# A nanobody against a Cytophagales 2Fe-2S ferredoxin

The surface this nanobody covers is made almost entirely of loops, with a helical phenylalanine alongside, and it mixes nonpolar, polar and charged side chains. It belongs to a 2Fe-2S ferredoxin from Cytophagales, or possibly one domain of that protein. All structures and binding effects here are inferred by computation; none has been observed in an experiment.

Target sequence: MPKITIKNLNNQEVDLYDPNKSVLQHLGEAYIDWMQACGGKGRCTTCAMVVHNGTQYLNVLTAAEEKFKNLGRLNSNQRLACQCVASGDIVISTPEKYQLPHVNYSDN

Starting nanobody: QVQLQESGGGLVQSGGSLRLSCAASRNISDYVWIGWYRQAPGNQRELVASILFSGRAYYVDSVKGRFTISRDIAENTVYLQMNSLNPEDTAVYYCKGLLLRDDDAESYWGKGTQVTVSS

A model of the two together, with the target as the first chain:
């Protein structure tokens, strides 16, 4: 079973059990606090994730992601968790800009 | 240009109450979160309470049951109601918010308001 590893949440692992659900949906169902100001609809960048490993297992950039990349709002190493479906293991982190004030992030 | 402005600090006796206000110049609904922090002399600034765009609130253990964070969308203001104050609550209180503006997000600090609790 593919897994999400969240580097800056102490390498916490989340199972990718449903190939039709987004990375953001998997995080939410595992009770991982992840920012999503637009409710995961691709209308903002607050659900961004830094992808450290496993980019080859993600779908191609969506139109929403291309828009934000062209506007300079999405870095080359970032994807929107609400727009991504993963078919293999990925290693991600919460970008510093979108870290929640009550969550204790790790440095690893 | 001032984005967040605190008020409501002052001198109060132990056991007393104060309500701090953090007034926003932009629509408060555009903030992903707003939080209250405090800094006592010689210490680092520390989170006290936060409120997310959803209305969900978080409190540090030392203030749970005594402090309440709330927001008033019509007044564009976040409040910190502080009850059962003690001298250890003495600090400069700051509000901080992450504003979602167009397709970017940026955090802002207020200037701070002094709270002094006498024994």
């Amino acid at each position: 079973m593919p897994k999400i590893t969240i580097k800056n949440l102490n390498n916490q692992e989340v199972d990718l059990y449903d190939p039709n659900k987004s990375v953001l949906q998997h995080l939410g169902e595992a009770y991982i606090d992840w920012m999503q100001a637009c409710g995961g609809k691709g209308r903002c960048t607050t659900c961004a994730m830094v992808v450290h490993n496993g980019t080859q297992y993600l779908n191609v950039l969506t139109a929403a992601e291309e828009k934000f990349k062209n506007l300079g709002r999405l870095n080359s190493n970032q994807r929107l968790a609400c727009q991504c479906v993963a078919s293999g293991d990925i290693v991600i982190s919460t970008p510093e800009k979108y870290q929640l004030p009550h969550v204790n992030y790790s440095d690893n | 240009q001032v984005q967040l402005q605190e008020s409501g600090g002052g001198l109060v006796q132990s056991g007393g109450s104060l309500r701090l206000s953090c007034a926003a110049s932009r629509n408060i609904s555009d903030y992903v979160w707003i939080g209250w922090y405090r800094q006592a002399p010689g210490n680092q600034r520390e989170l006290v309470a936060s409120i997310l765009f959803s209305g969900r609130a978080y409190y540090v253990d030392s203030v749970k049951g005594r402090f309440t964070i709330s927001r008033d969308i019509a007044e564009n203001t976040v409040y910190l109601q502080m009850n059962s104050l003690n001298p250890e609550d003495t600090a400069v209180y700051y509000c901080k918010g992450l504003l979602l503006r167009d397709d970017d997000a940026e955090s802002y600090w207020g200037k701070g308001t002094q709270v002094t609790v006498s024994s």

Numbering runs sequentially along each chain and follows no antibody scheme. Mutated residues always belong to the binder, and the partners they contact belong to the target. Each step is compared with the working design, the best one up to that point.

## The CDR loops around Met35 and Thr46

Step 1. Ala57, in CDR2, makes no lasting contact with the target. What is the expected binding outcome of A57T?

Prediction: Probably unchanged binding. Threonine finds no partner either, so its extra bulk and hydroxyl seem to go unused. The working design keeps alanine.

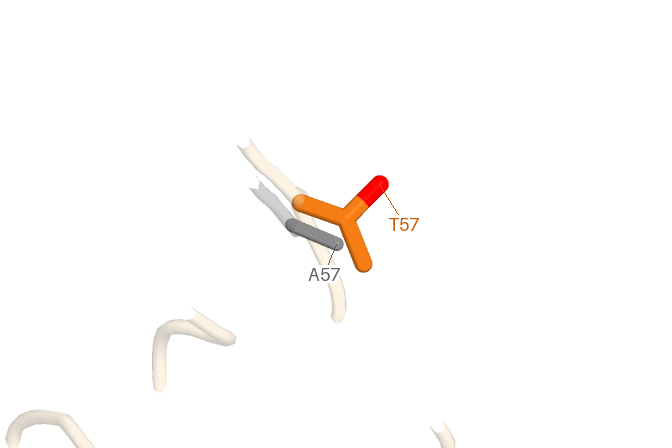
A57T, with no target residue near enough to draw; close-ups show the old side chain in gray, the new one in orange and target residues in blue. In every panel, a dashed line is a polar contact in that particular model; the text follows the consensus of the predictions, so the two can differ.

Step 2. Leu100 of the binder's CDR3 rests against Thr46. What happens to binding in the L100I variant?

Prediction: It likely goes down, and leucine stays. The variant cannot be placed reliably on the target, so its contacts are unknown. Isoleucine is similarly hydrophobic but branches nearer the backbone, which may suit this loop less well.

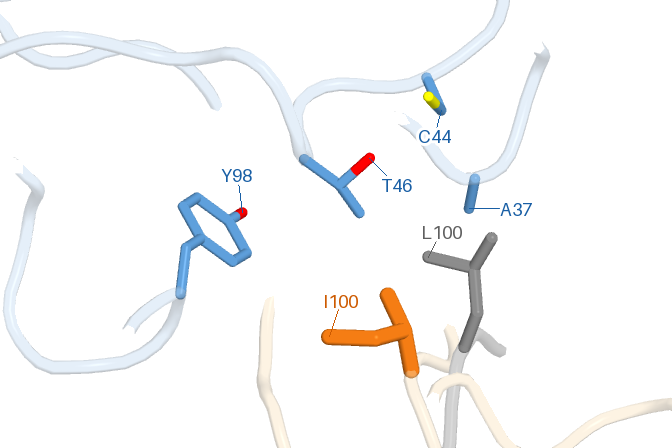
L100I beside target residues Ala37, Cys44, Thr46 and Tyr98.

Step 3. Val32 lies against Met35, Phe53 against Ala37, and Asp104 forms a salt bridge with Lys97. Is binding lower or higher after V32W, F53L and D104A together?

Prediction: Much lower, and all three are dropped. No dependable binding arrangement emerges. Tryptophan may crowd Met35, and alanine cannot pair with a lysine, but this step cannot apportion the blame.

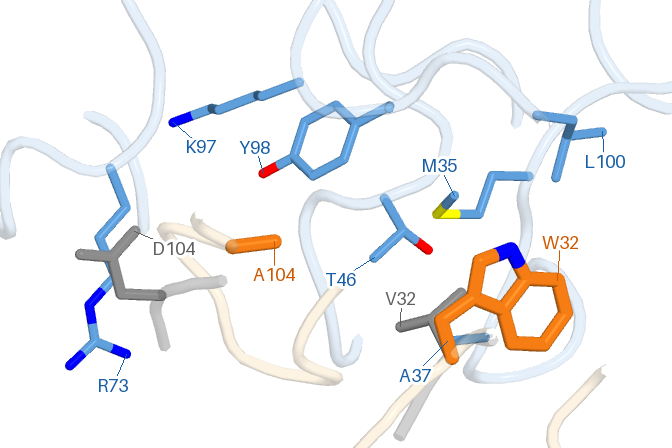
V32W and D104A, with target residues including Met35, Ala37, Arg73 and Lys97.

Step 4. Consider L98N, which replaces a CDR3 leucine in contact with Met35. Does it raise, lower, or preserve binding?

Prediction: Raises it greatly, and L98N enters the working design. Asn98 only grazes Met35, but other residues shift. The binder's Leu52 now meets His102, its Leu100 meets Ala37 and its Asp103 meets Cys44, while its Phe53 leaves Ala37. The smaller, polar side chain may let the loops settle better, which would make the benefit indirect.

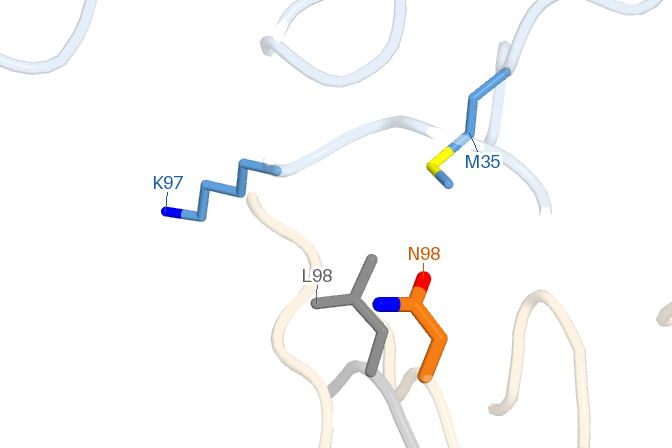
L98N near target residues Met35 and Lys97.

## The Pro101 patch and the site around Arg73

Step 5. Ser50 sits against Pro101, and Leu52 against His102. Asp103 touches Cys44 and Phe68, makes backbone hydrogen bonds with Thr45 and Arg73, and pairs with Arg73's charge. Is it true that S50F, L52I and D103E together would leave binding unaffected?

Prediction: No, binding would drop sharply, so none is kept. Phe50 reaches both Pro101 and His102, while Ile52 loses touch with the target. Glu103 adds a salt bridge to Lys67 but leaves Cys44, and the binder's Asp104 loses its hold on Arg73. The new contacts apparently fail to pay for the disturbed ones, though no single cause is isolated.

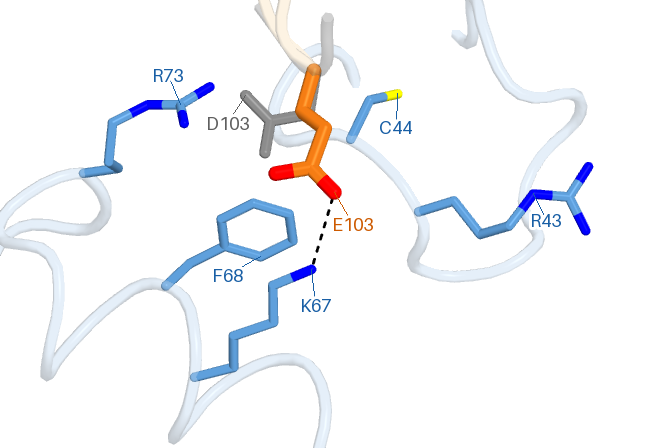
D103E among target residues Arg43, Cys44, Lys67, Phe68 and Arg73.

Step 6. Ser50, in CDR2, lies against Pro101. What is the expected binding outcome of S50T?

Prediction: Probably little change, and serine remains. Thr50 just brushes Pro101 and His102. An added methyl group seems to be tolerated here without contributing anything.

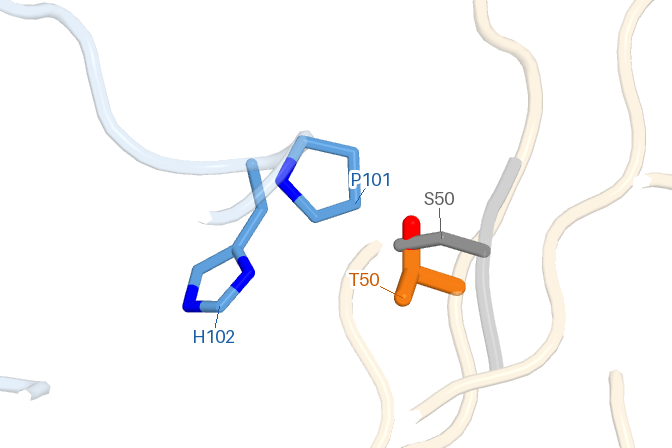
S50T beside target residues Pro101 and His102.

Step 7. Asp104 hydrogen-bonds to Thr45 and Tyr98, nestles against Arg73 and Tyr98, and forms salt bridges with Arg73 and Lys97. What happens to binding in the D104E variant?

Prediction: It likely falls a long way, so aspartate stays. Glu104 keeps the salt bridges but loses the hydrogen bonds and the packing against Tyr98. The binder's Glu106 also parts from Lys97. Charge alone appears insufficient: the longer side chain probably carries the carboxylate past the spot where it can serve all these partners.

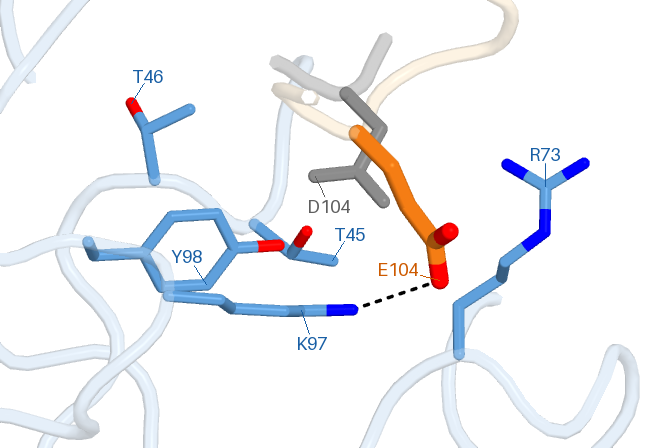
D104E with target residues Thr45, Thr46, Arg73, Lys97 and Tyr98.

Step 8. Val32, in CDR1, contacts Met35. Is binding lower or higher after V32M?

Prediction: Lower, and valine is retained. Met32 still touches Met35 and also reaches Ala37, so the contacts do not explain the loss. A long, flexible side chain may cost more to hold in place than a compact one.

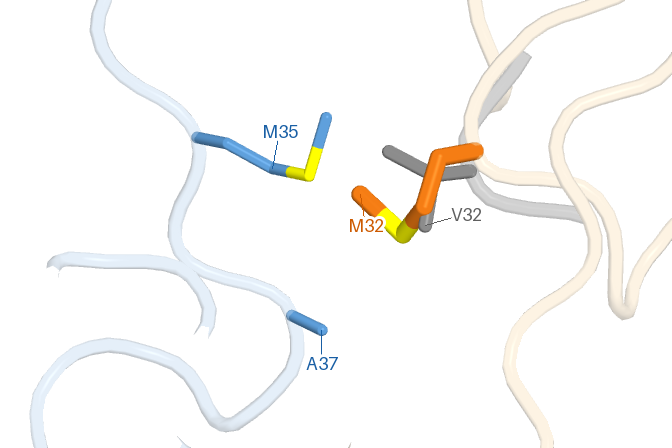
V32M next to target residues Met35 and Ala37.

Step 9. The binder's Ser50, Tyr58 and Leu100 rest on Pro101, His102 and Ala37, respectively. Consider S50K, Y58N and L100K together. Do they raise, lower, or preserve binding?

Prediction: They lower it severely and are discarded. The modelled complex is too uncertain to read contacts from. Putting lysines against nonpolar partners and removing an aromatic ring could each hurt, but their effects cannot be separated.

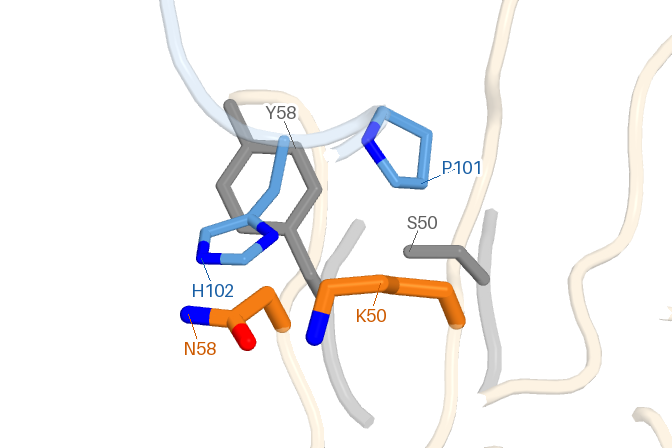
S50K and Y58N near target residues Pro101 and His102.

## CDR1 and the residues around His102

Step 10. Ile34, in CDR1, has no persistent target contact. Is it true that I34M would leave binding unaffected?

Prediction: Yes, essentially unaffected, and isoleucine stays. Met34 does not engage the target either, which probably explains why swapping these hydrophobic residues matters so little.

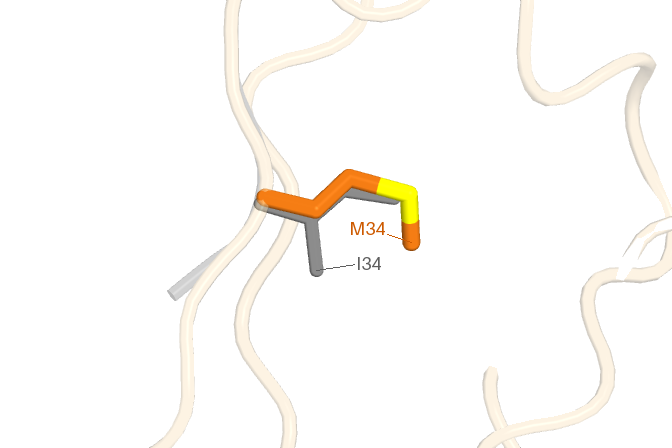
I34M, with no target residue close enough to be shown.

Step 11. The binder's Leu52 touches His102, its Leu100 touches Ala37, and its Asp104 bonds with Thr45, Arg73, Lys97 and Tyr98. What is the expected binding outcome of L52G, L100P and D104Y together?

Prediction: Probably much diminished binding, so the set is left behind. No trustworthy placement is found. Glycine removes a side chain, proline constrains the backbone, and tyrosine replaces a small acid with a large neutral ring. Any of these could contribute.

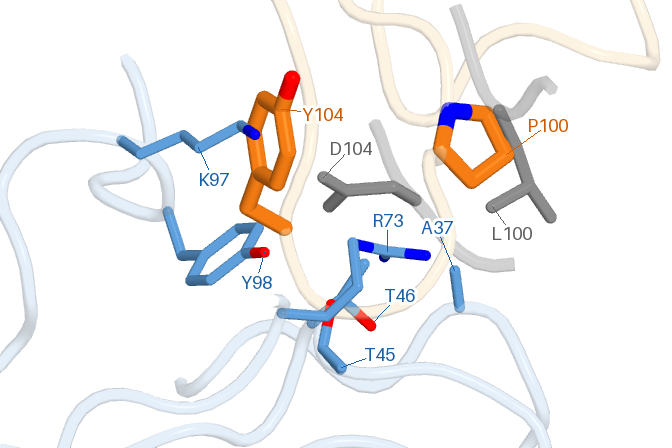
D104Y and L100P, overlaid on the working design's pose, with target residues including Ala37, Thr45, Arg73, Lys97 and Tyr98.

Step 12. Tyr58, in CDR2, lies against His102. What happens to binding in the Y58F variant?

Prediction: It likely goes up, and Y58F joins the working design. Phe58 keeps the contact with His102, so the contacts offer no direct explanation. The ring may do the useful work, while a hydroxyl costs something to pull out of water.

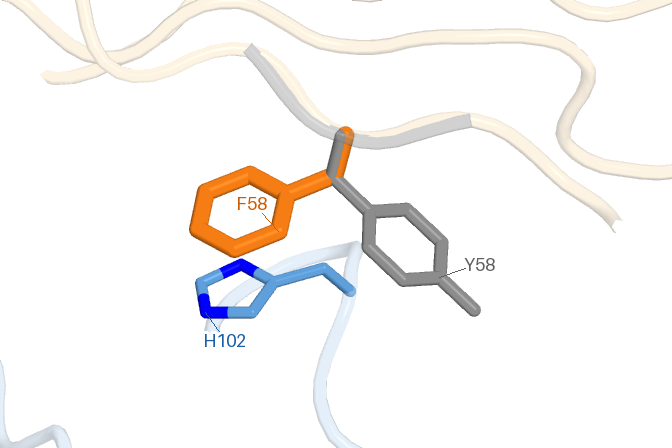
Y58F beside the target's His102.

Step 13. Trp33 rests on Pro101 and Phe58 on His102, while Ala105 only skims Met35, Thr46, Lys97 and Tyr98. Is binding lower or higher after W33V, F58Y and A105V together?

Prediction: Far lower, and none is carried forward. Val33 still touches Pro101, Tyr58 keeps His102 and hydrogen-bonds to Asp33, and Val105 fits against Met35, Thr46 and Tyr98. The binder's Glu106 loses its salt bridge with Lys97. Removing tryptophan's broad face from the proline is a plausible cause, but the step also undoes Y58F, and neither effect is isolated here.

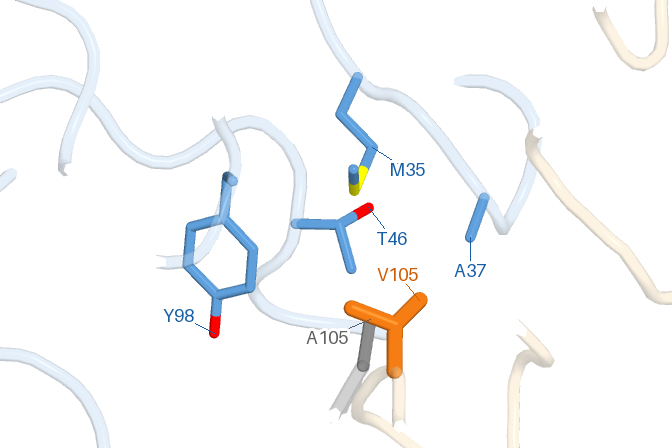
A105V among target residues Met35, Ala37, Thr46 and Tyr98.

Step 14. Consider S50F by itself, replacing the serine that touches Pro101. Does it raise, lower, or preserve binding?

Prediction: Lowers it greatly, so serine stays. Phe50 contacts Pro101 and His102, but the binder's Leu52 comes away from His102. Since threonine is tolerated, the space probably admits only small side chains. This mutation alone could account for much of the loss in step 5.

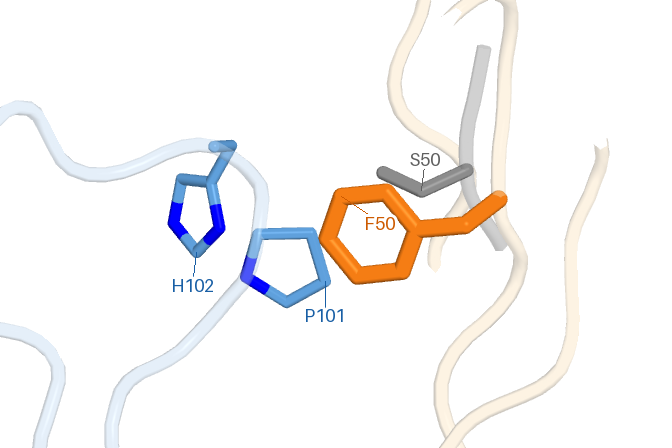
S50F against target residues Pro101 and His102.

## The CDR3 tip and the rim of the interface

Step 15. Asp104 links Thr45 and Tyr98 by hydrogen bonds and Arg73 and Lys97 by salt bridges. Is it true that D104G would leave binding unaffected?

Prediction: No, binding would drop steeply, and aspartate is kept. Gly104 hardly reaches these partners. The neighboring binder residue, Asp103, also loses Cys44, Phe68 and its backbone bond with Thr45. Asp104 thus seems both to grip the target and to position the loop.

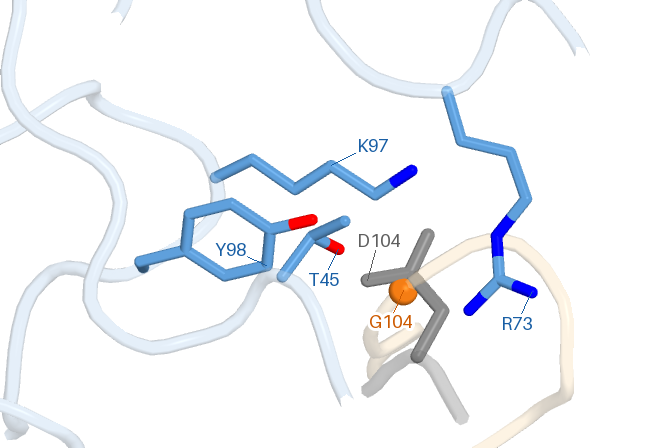
D104G with target residues Thr45, Arg73, Lys97 and Tyr98.

Step 16. Asp103 now lies against Arg43, Cys44 and Phe68 and makes backbone hydrogen bonds with Thr45 and Arg73. What is the expected binding outcome of D103T?

Prediction: Probably improved binding, and D103T is adopted. Thr103 gives up Arg43 and Cys44, keeps Phe68 and the backbone bonds, and adds a hydrogen bond to Arg73. A small neutral side chain with both a methyl and a hydroxyl may suit the space between a ring and an arginine better than an acid does.

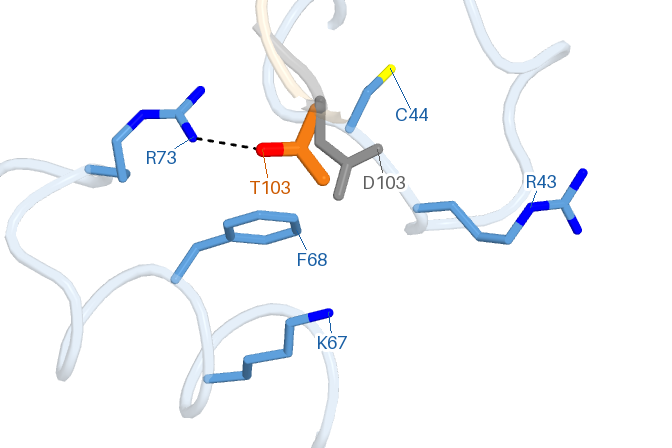
D103T among target residues Arg43, Cys44, Lys67, Phe68 and Arg73.

Step 17. Thr103 touches Phe68 and hydrogen-bonds with Thr45 and Arg73. What happens to binding in the T103I variant?

Prediction: It likely goes down, so threonine remains. Ile103 keeps backbone bonding with Thr45 and presses on Phe68 and Arg73, but the hydrogen bonds to Arg73 disappear. The binder's Asp104 also loses its bond to Thr45. Both residues are beta-branched, which suggests that threonine's hydroxyl or smaller size matters.

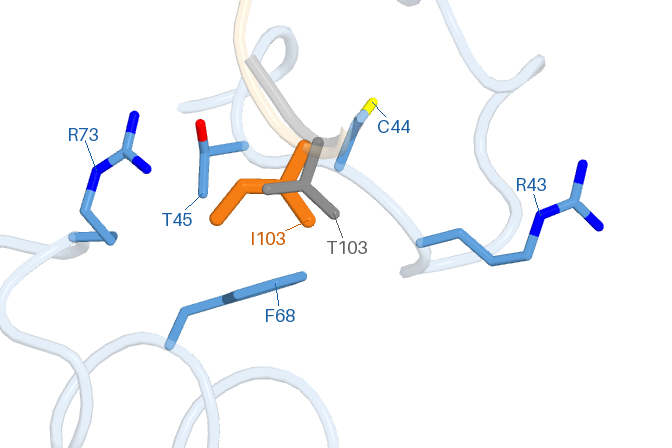
T103I with target residues Arg43, Cys44, Thr45, Phe68 and Arg73.

Step 18. Asp30, in CDR1, makes no sustained contact with the target. Is binding lower or higher after D30N?

Prediction: Neither; essentially the same, and the working design is left as it is. Asn30 also stays clear of the target, so the charge here seems unimportant.

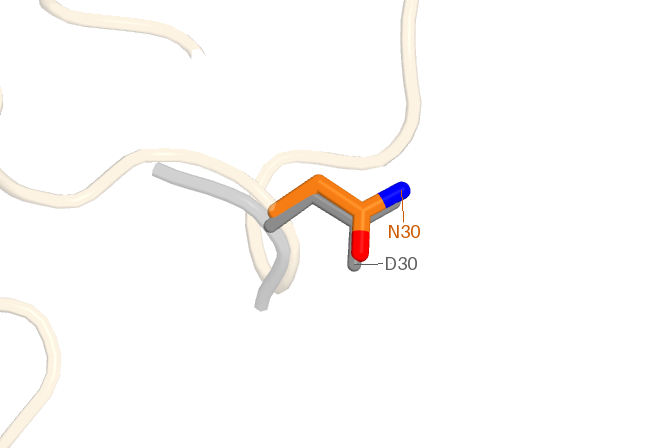
D30N, with no target residue within drawing range.

Step 19. Asp30 and Phe53 lack stable target contacts, and Ala105 lightly brushes Met35, Thr46, Lys97 and Tyr98. Consider D30N, F53S and A105V together. Do they raise, lower, or preserve binding?

Prediction: They raise it, and all three are kept. Asn30 and Ser53 remain out of contact, while Val105 settles against Met35, Thr46 and Tyr98. The binder's Glu106 loses its salt bridge with Lys97. D30N does little alone, and better filling by valine is a plausible source of the gain. However, F53S may contribute, and A105V is also part of the unfavorable set in step 13.

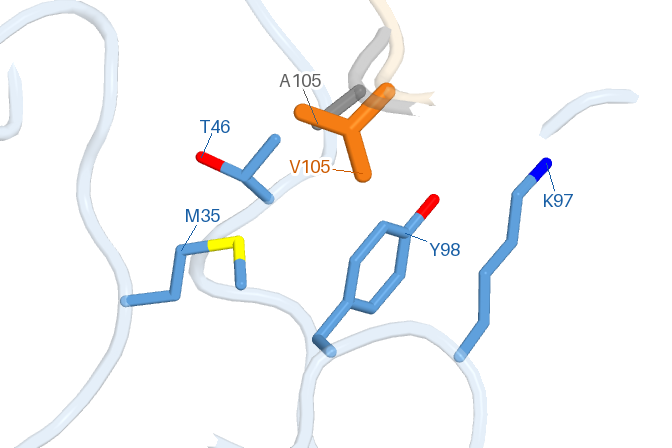
A105V with target residues Met35, Thr46, Lys97 and Tyr98.

## The interface as a whole

The best design overall carries D30N, F53S, Y58F, L98N, D103T and A105V. It is predicted to bind far better than the starting nanobody, and its interface is modelled with confidence.

Final nanobody: QVQLQESGGGLVQSGGSLRLSCAASRNISNYVWIGWYRQAPGNQRELVASILSSGRAFYVDSVKGRFTISRDIAENTVYLQMNSLNPEDTAVYYCKGNLLRDTDVESYWGKGTQVTVSS

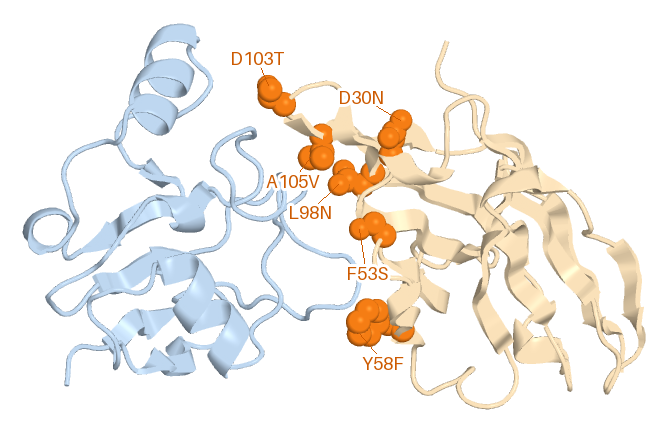
The whole final complex, with the target in pale blue, the binder in pale orange and side chains that differ from the start as orange spheres.

What does this target want from a binder? The predictions favor a closely fitted CDR3. Binder position 104 calls for aspartate, whose short reach engages the target's Thr45, Arg73, Lys97 and Tyr98 at once. Position 103 does best with threonine, small and polar between Phe68 and Arg73. Asparagine is preferred to leucine at 98, and leucine to isoleucine at 100. Valine at 105 fits against Met35, Thr46 and Tyr98, although its benefit is not isolated.

Around the target's Pro101 and His102, the predictions favor phenylalanine at binder position 58 and a small residue at 50. The binder's Trp33 and Leu52 seem worth keeping, though they are changed only in combinations. Its Leu47 also rests on Pro101 and its Arg56 pairs with the target's Asp33, both untested. Against Met35, compact valine is preferred at position 32.

The changes to avoid are lengthening or removing the acid at 104, a bulky ring at 50, isoleucine at 100 or 103, and methionine at 32. Conservative changes away from the target, at 30, 34 and 57, are predicted to do little alone. On this surface, an added contact is often outweighed when the larger side chain disturbs its neighbors.